User: What surface of the Weeksellaceae rhodanese-related sulfurtransferase does this minibinder cover?

Target: MIDWLQNWYESQCDGDWEHYYGIKIETLDNPGWDISVDINNYIVADISWSIYGDFNSKWIGFKIKDSKFNGSCDPTSFKILLEVLKEIIDYQTNNPKEFKKYF

Starting binder: GSSSDREVTVRARVRDAERDLRLARLILRFALASFKGGKLKELSIEQRGEYLFIAKIYANEEYAEEAARELEALFREEGVDPGDVSIRIRVQ

Predicted structure:
Amino acid sequence: MIDWLQNWYESQCDGDWEHYYGIKIETLDNPGWDISVDINNYIVADISWSIYGDFNSKWIGFKIKDSKFNGSCDPTSFKILLEVLKEIIDYQTNNPKEFKKYF
Amino acid sequence: GSSSDREVTVRARVRDAERDLRLARLILRFALASFKGGKLKELSIEQRGEYLFIAKIYANEEYAEEAARELEALFREEGVDPGDVSIRIRVQ
């Protein structure tokens, strides 16, 4: 997952995007992880997702609004949160041909 | 909404975090593919008691029925207990 995130960030750097947009990762007091990623080079639907698990164990949530992915999760679920982000980005990057079954 | 618009909603029993997350990811993947003649307006997960309410996918009647069949097939393929999930189509 880290190699994917690194390569994706490099692919967004065009001499302009990285001056206004980016990736923020921080830890939370809950405890947990928070990530914010600008995906403004993609056309994505606004999505609201919240999973209210047991905050003493596994929980994860994310939202896409105004071309920004915001996600948070428990200390052990960050890889899963990155996998969700990757699925969204890869769908948009690769998917004109994969619409065939559902379009 | 118009008389042709339909909302496809999935309701699922709460089990455990790993299974519930796997189910939500299956529905997300399906919804990102977009349905023929439909559009995703909201994908939200809301727990109310023993149930999760997972998706709002808007389509015309024909495509809503197709989406419901495809979701049922996806759940069966992935081993989701049919007693744990229900799919509703309603006029928007």

Model: It covers a strand and the helices beside it. Binder helix 1 lays L21, A24, R25 and L28 against target W49, while binder strand 2 runs along target S48 to I51. All structures and binding outcomes here are computed from models, not measured.

User: Is binder mutant L21K/E70Q predicted to strengthen or weaken binding?

Model: It is predicted to weaken it. In the parent, the best design so far, L21 touches target W49 and I80, and E70 in helix 2 touches target Y102. The mutant has no reliable bound arrangement. Putting lysine's charge among nonpolar groups is a plausible cost, but neither substitution is isolated.

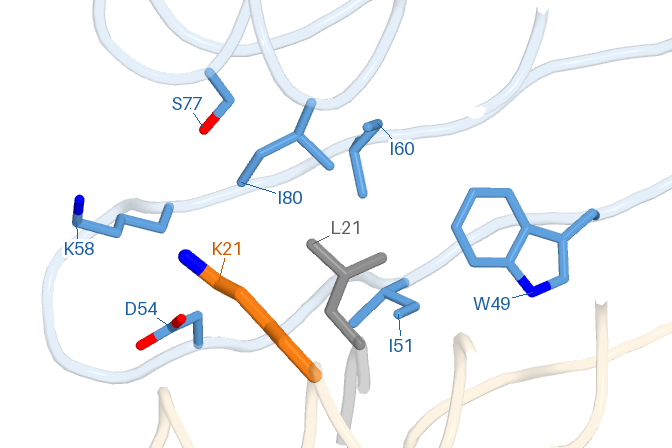
L21K near target W49 and I80, with the old side chain gray, the new one orange and target residues blue. Throughout, dashed lines are the polar contacts of just the one model drawn; only those that persist from model to model count as bonds in the text.

User: Does F30Y lose or gain affinity?

Model: It gains predicted affinity and becomes the parent. F30 in helix 1 rests against target Y102, whereas the more polar tyrosine has no lasting contact with the target. The contacts do not explain the gain.

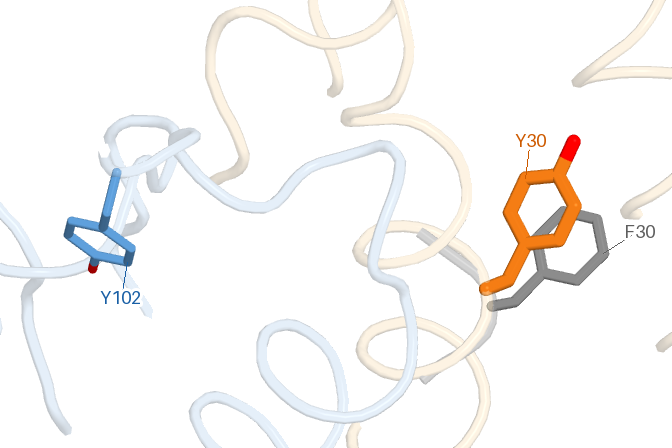
F30Y with target Y102.

User: Is binding lower or higher after I45V?

Model: Lower, by prediction. Both residues link strand 2 to target S48 and S50 through backbone hydrogen bonds, and both touch target W49. Valine is one carbon smaller and may fill the space less well. Binder R29 also loses its salt bridge to target E87.

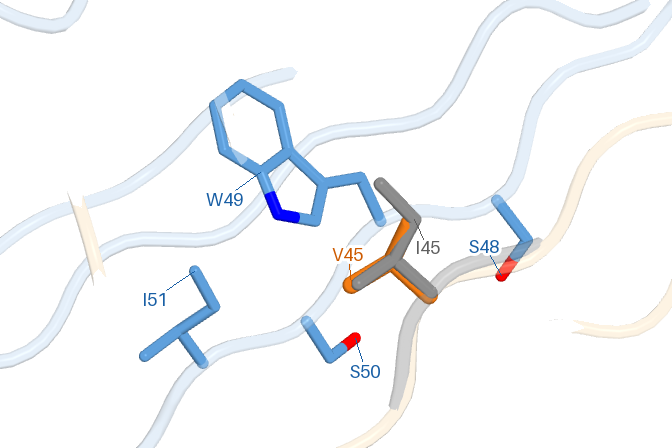
I45V beside target S48, W49, S50 and I51.

User: Does F35H strengthen or weaken binding?

Model: Neither; predicted binding stays about the same, and the parent is kept. F35 in helix 1 lies against target A45 and I47, while histidine finds no consistent partner. That nonpolar contact seems to contribute little.

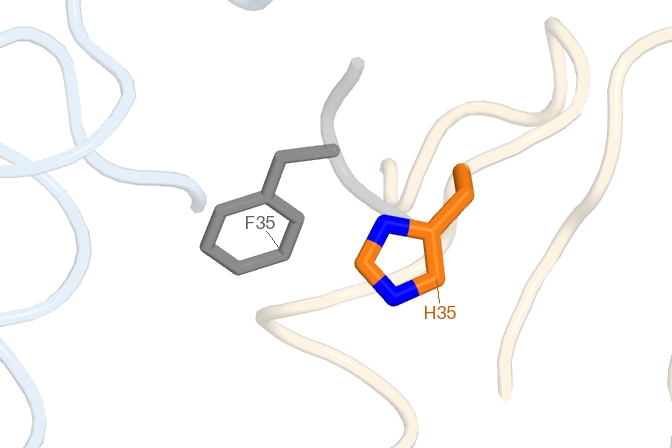
F35H with the old binder laid onto the new pose and no target residue close enough to draw.

User: Does L32F lose or gain affinity?

Model: It loses predicted affinity. L32 in helix 1 meets target I88 and Y91, and its backbone hydrogen-bonds to Y91. Phenylalanine keeps the packing and reaches target I47, but that bond disappears and the binder shifts. Binder L21 gains target I60, while binder F35 leaves target I47 and binder Q47 loses its hydrogen bond to target Y52. The ring may fit only by displacing its neighbours.

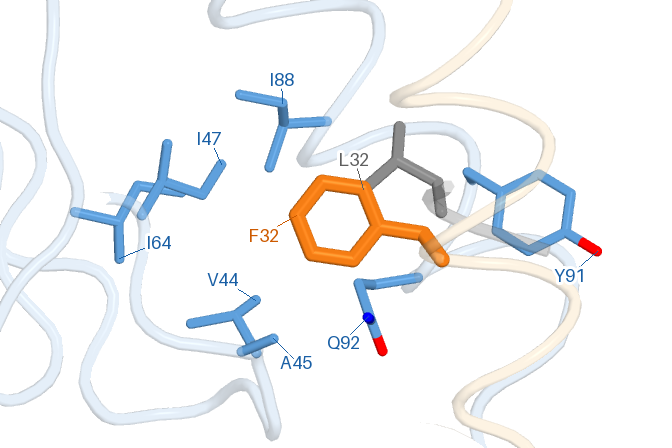
L32F among target I47, I88 and Y91.

User: Is binding lower or higher after I45A?

Model: Much lower in the model. Alanine retains the backbone bonds and still touches target W49, but binder L21 and R25 both lose contact with that ring. Together with the milder loss for valine, this suggests that isoleucine's bulk supports the packing around the tryptophan.

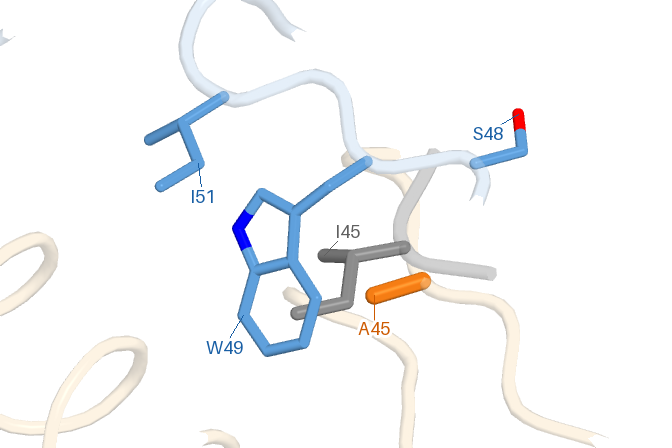
I45A with target S48, W49 and I51.

User: Does L43F/E46Y strengthen or weaken binding?

Model: It is predicted to weaken it greatly. In strand 2, L43 pairs its backbone with target D46 and S48 and leans on target I47, while E46 only grazes target S50. The mutant cannot be placed with confidence. Aromatic bulk may crowd the paired strands, though either substitution could be responsible.

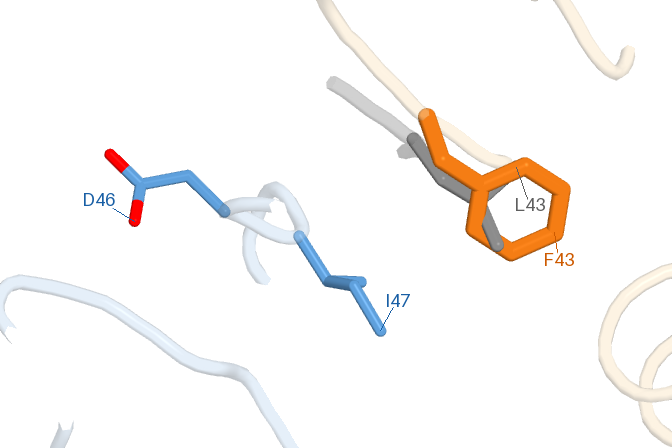
L43F beside target D46 and I47.

User: Does R25Y lose or gain affinity?

Model: It loses a great deal of predicted affinity. R25 in helix 1 lies against target W49 and forms salt bridges with target E83 and E87. Tyrosine has no positive charge to offer these acids, which may be why no convincing complex emerges.

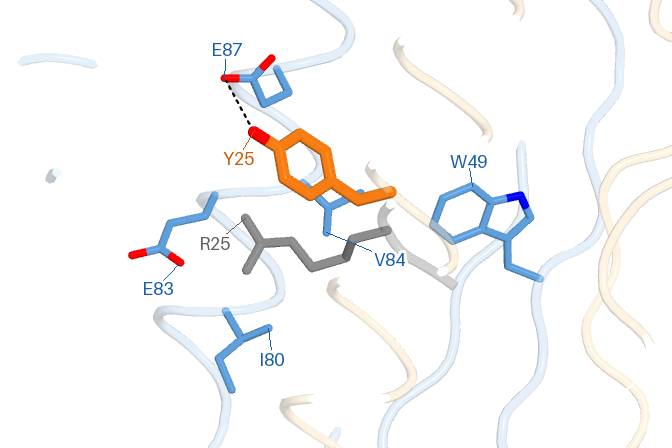
R25Y with target W49, E83 and E87.

User: Is binding lower or higher after S44Q/I45N?

Model: Predicted binding is far lower. Binder S44 only brushes target S48, whereas I45 pairs with the target strand and touches W49. The mutant's placement is uncertain. A polar asparagine at this nonpolar site is the likelier cause, given the other substitutions there, but S44Q may contribute.

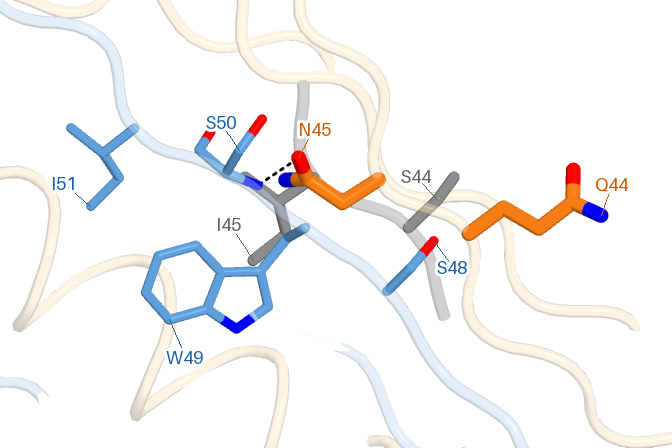
S44Q/I45N along target S48, W49, S50 and I51.

User: Does L21H/L28I strengthen or weaken binding?

Model: It is expected to weaken it sharply. In helix 1, L21 contacts target W49 and I80, and L28 contacts target F62. The mutant has no dependable pose. Histidine adds polarity, and isoleucine branches next to the backbone, which suits a helix less well. Either could disturb this patch.

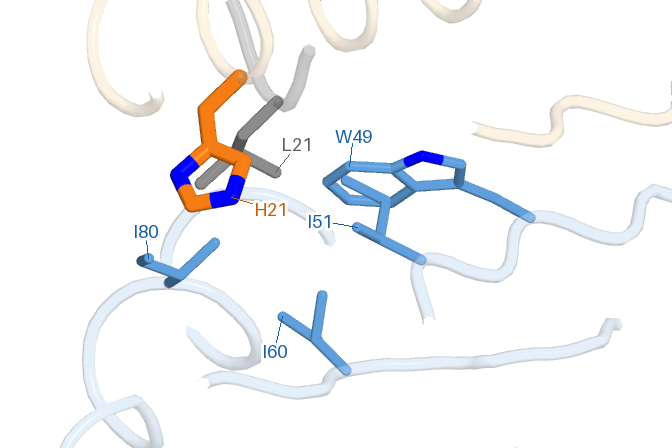
L21H among target W49, I51, I60 and I80.

User: Does L43V lose or gain affinity?

Model: It loses modelled affinity. Valine keeps the backbone bond to target S48 but gives up the one to D46 and the contact with I47. It is probably too short to reach as leucine does.

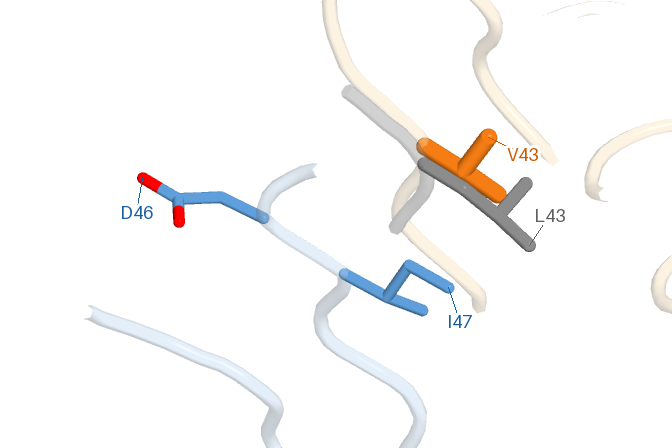
L43V with target D46 and I47.

User: Is binding lower or higher after R25Q/F35K?

Model: Far lower, by prediction. The substitutions remove the charge that pairs with target E83 and E87 and the ring that covers target A45 and I47, and no trustworthy complex results. Since position 35 tolerates histidine and R25Y fares badly, losing arginine is the stronger suspect, although lysine may carry its own cost.

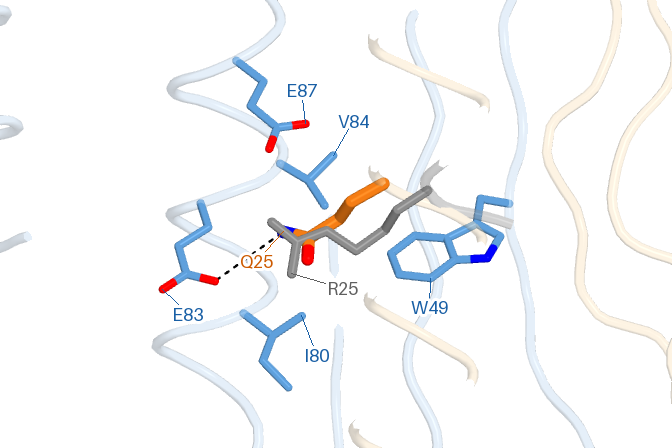
R25Q near target W49, E83 and E87.

User: Does L28W strengthen or weaken binding?

Model: It is predicted to weaken it severely. Leucine sits against target F62, and with tryptophan the binder finds no clear docking position. The large indole probably cannot fit between helix 1 and the target.

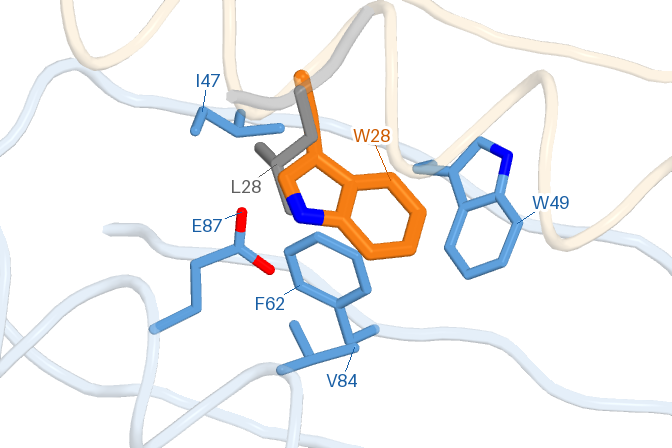
L28W among target I47, W49, F62 and V84.

User: Does L32I/K41Q lose or gain affinity?

Model: It loses computed affinity. Isoleucine still meets target I88 and Y91 but lacks the backbone hydrogen bond to Y91. K41 in strand 2 skims target A45 and D46, and glutamine holds no regular contact. As with L32F, shape at position 32 may matter, though this pair cannot establish it.

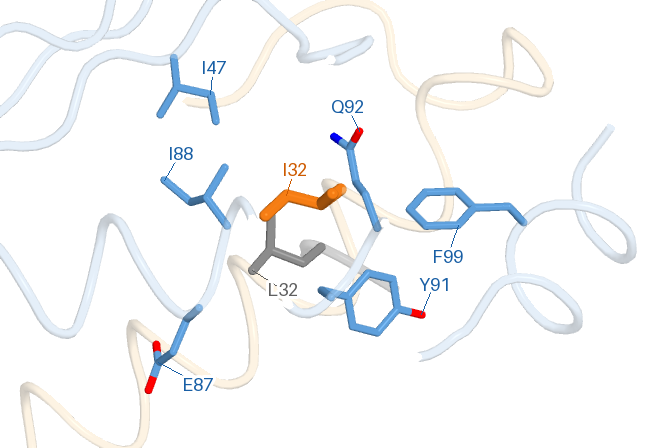
L32I beside target I47, I88 and Y91.

User: Is binding lower or higher after L43I?

Model: Lower in the prediction. Isoleucine preserves the backbone bonds to target D46 and S48 and the contact with I47, but binder L32 loses its hydrogen bond to target Y91. Different branching may subtly alter how the binder sits; the local contacts offer no explanation.

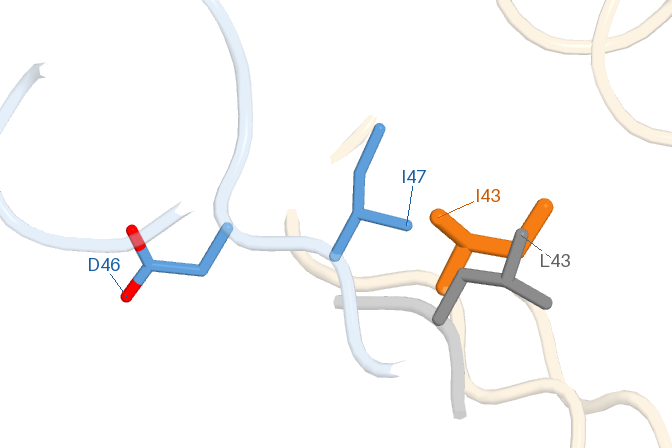
L43I with target D46 and I47.

User: Does A24F/R29K strengthen or weaken binding?

Model: It is predicted to weaken it greatly. In helix 1, A24 nestles against target W49 and I51, and R29 forms a salt bridge with target E87. The mutant's bound geometry is unresolved. Lysine keeps the charge, so crowding by phenylalanine seems likelier, but the effects are not separated.

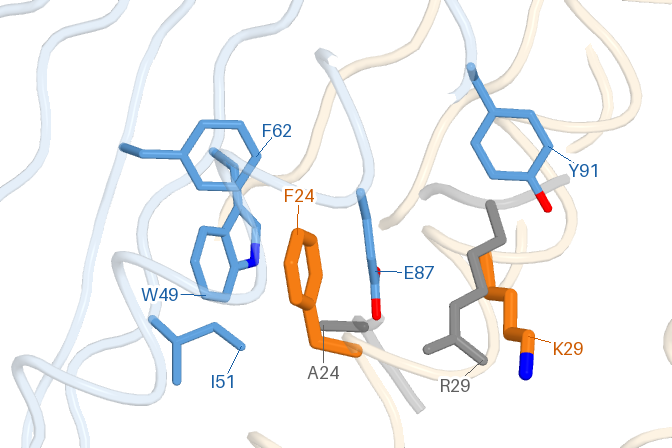
A24F/R29K with target W49, I51, F62, E87 and Y91.

User: Does D20R/K36A lose or gain affinity?

Model: It gains a great deal of predicted affinity and becomes the parent, retaining F30Y. In helix 1, D20 lightly touches target I51, and arginine does the same while also brushing Y52. In the loop, K36 contacts target N95 and E98, whereas alanine contacts E98 and F99. Binder L21 gains target I51 and binder A24 gains a backbone hydrogen bond to target W49, although binder L32 loses its bond to target Y91. A small loop residue may let the helix settle better, and replacing aspartate with arginine may suit this acidic target, but neither can take sole credit.

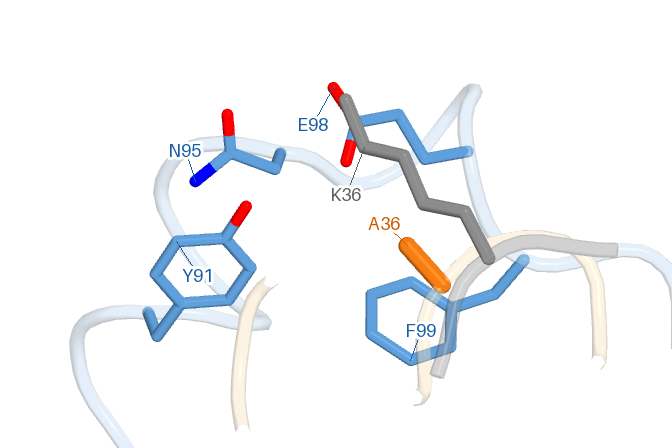
K36A near target Y91, N95, E98 and F99.

User: Is binding lower or higher after E42I?

Model: Predicted binding is lower than the new parent's. E42 in strand 2 has marginal contact with target A45 and D46, and isoleucine with D46 alone. Such faint contacts do not account for the loss.

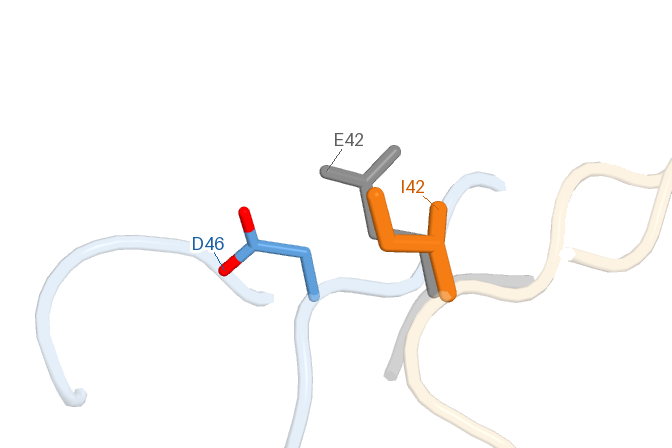
E42I beside target D46.

User: Does L43S strengthen or weaken binding?

Model: It is predicted to weaken it greatly. Serine keeps the backbone bonds to target D46 and S48 but loses the packing against I47. Elsewhere, binder L28 picks up target I47, and binder Q47 gains a backbone bond to target S50 and contact with I51. These additions apparently cannot replace leucine's nonpolar side chain.

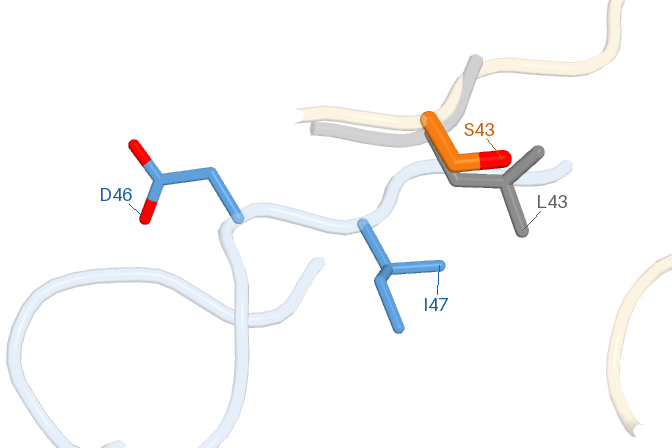
L43S with target D46 and I47.

User: Which design is best overall?

Model: D20R/F30Y/K36A, which is predicted to bind far better than the start and has a confidently modelled interface.

Its sequence: GSSSDREVTVRARVRDAERRLRLARLILRYALASFAGGKLKELSIEQRGEYLFIAKIYANEEYAEEAARELEALFREEGVDPGDVSIRIRVQ

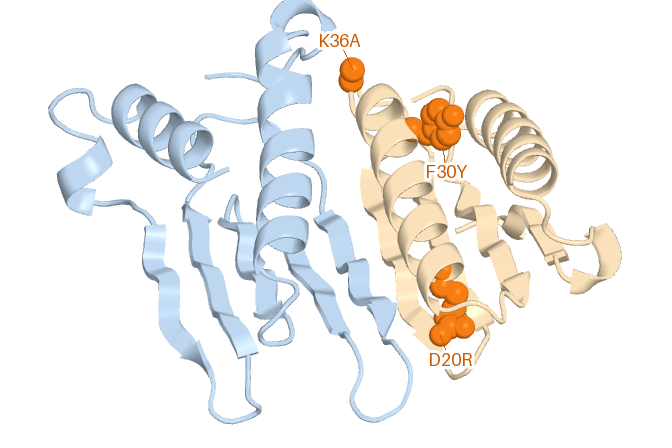
The whole complex, with the target pale blue, the binder pale orange and the D20R/F30Y/K36A side chains as orange spheres.

User: What does this target want from a binder?

Model: The predictions favor a closely fitted nonpolar helix face, with binder L21 and a small A24 against target W49 and I51, binder L28 against target F62 and I88, and binder L32 against target I88 and Y91. Alongside it, binder R25 supplies positive charge to target E83 and E87, and binder R29 also pairs with E87.

On strand 2, they favor backbone pairing with target D46, S48 and S50, supported by leucine at binder position 43 and isoleucine at 45. At the margins, they favor tyrosine at 30 and the combination of arginine at 20 with alanine at 36, while position 35 tolerates histidine.

They disfavor large rings at binder positions 28 and 32, smaller side chains at 43 and 45, and loss of the arginine at 25. Polar residues at 21 also look unfavorable, though only paired substitutions support that. Nonpolar character alone appears insufficient, since even exchanging leucine for isoleucine at 43 lowers predicted binding.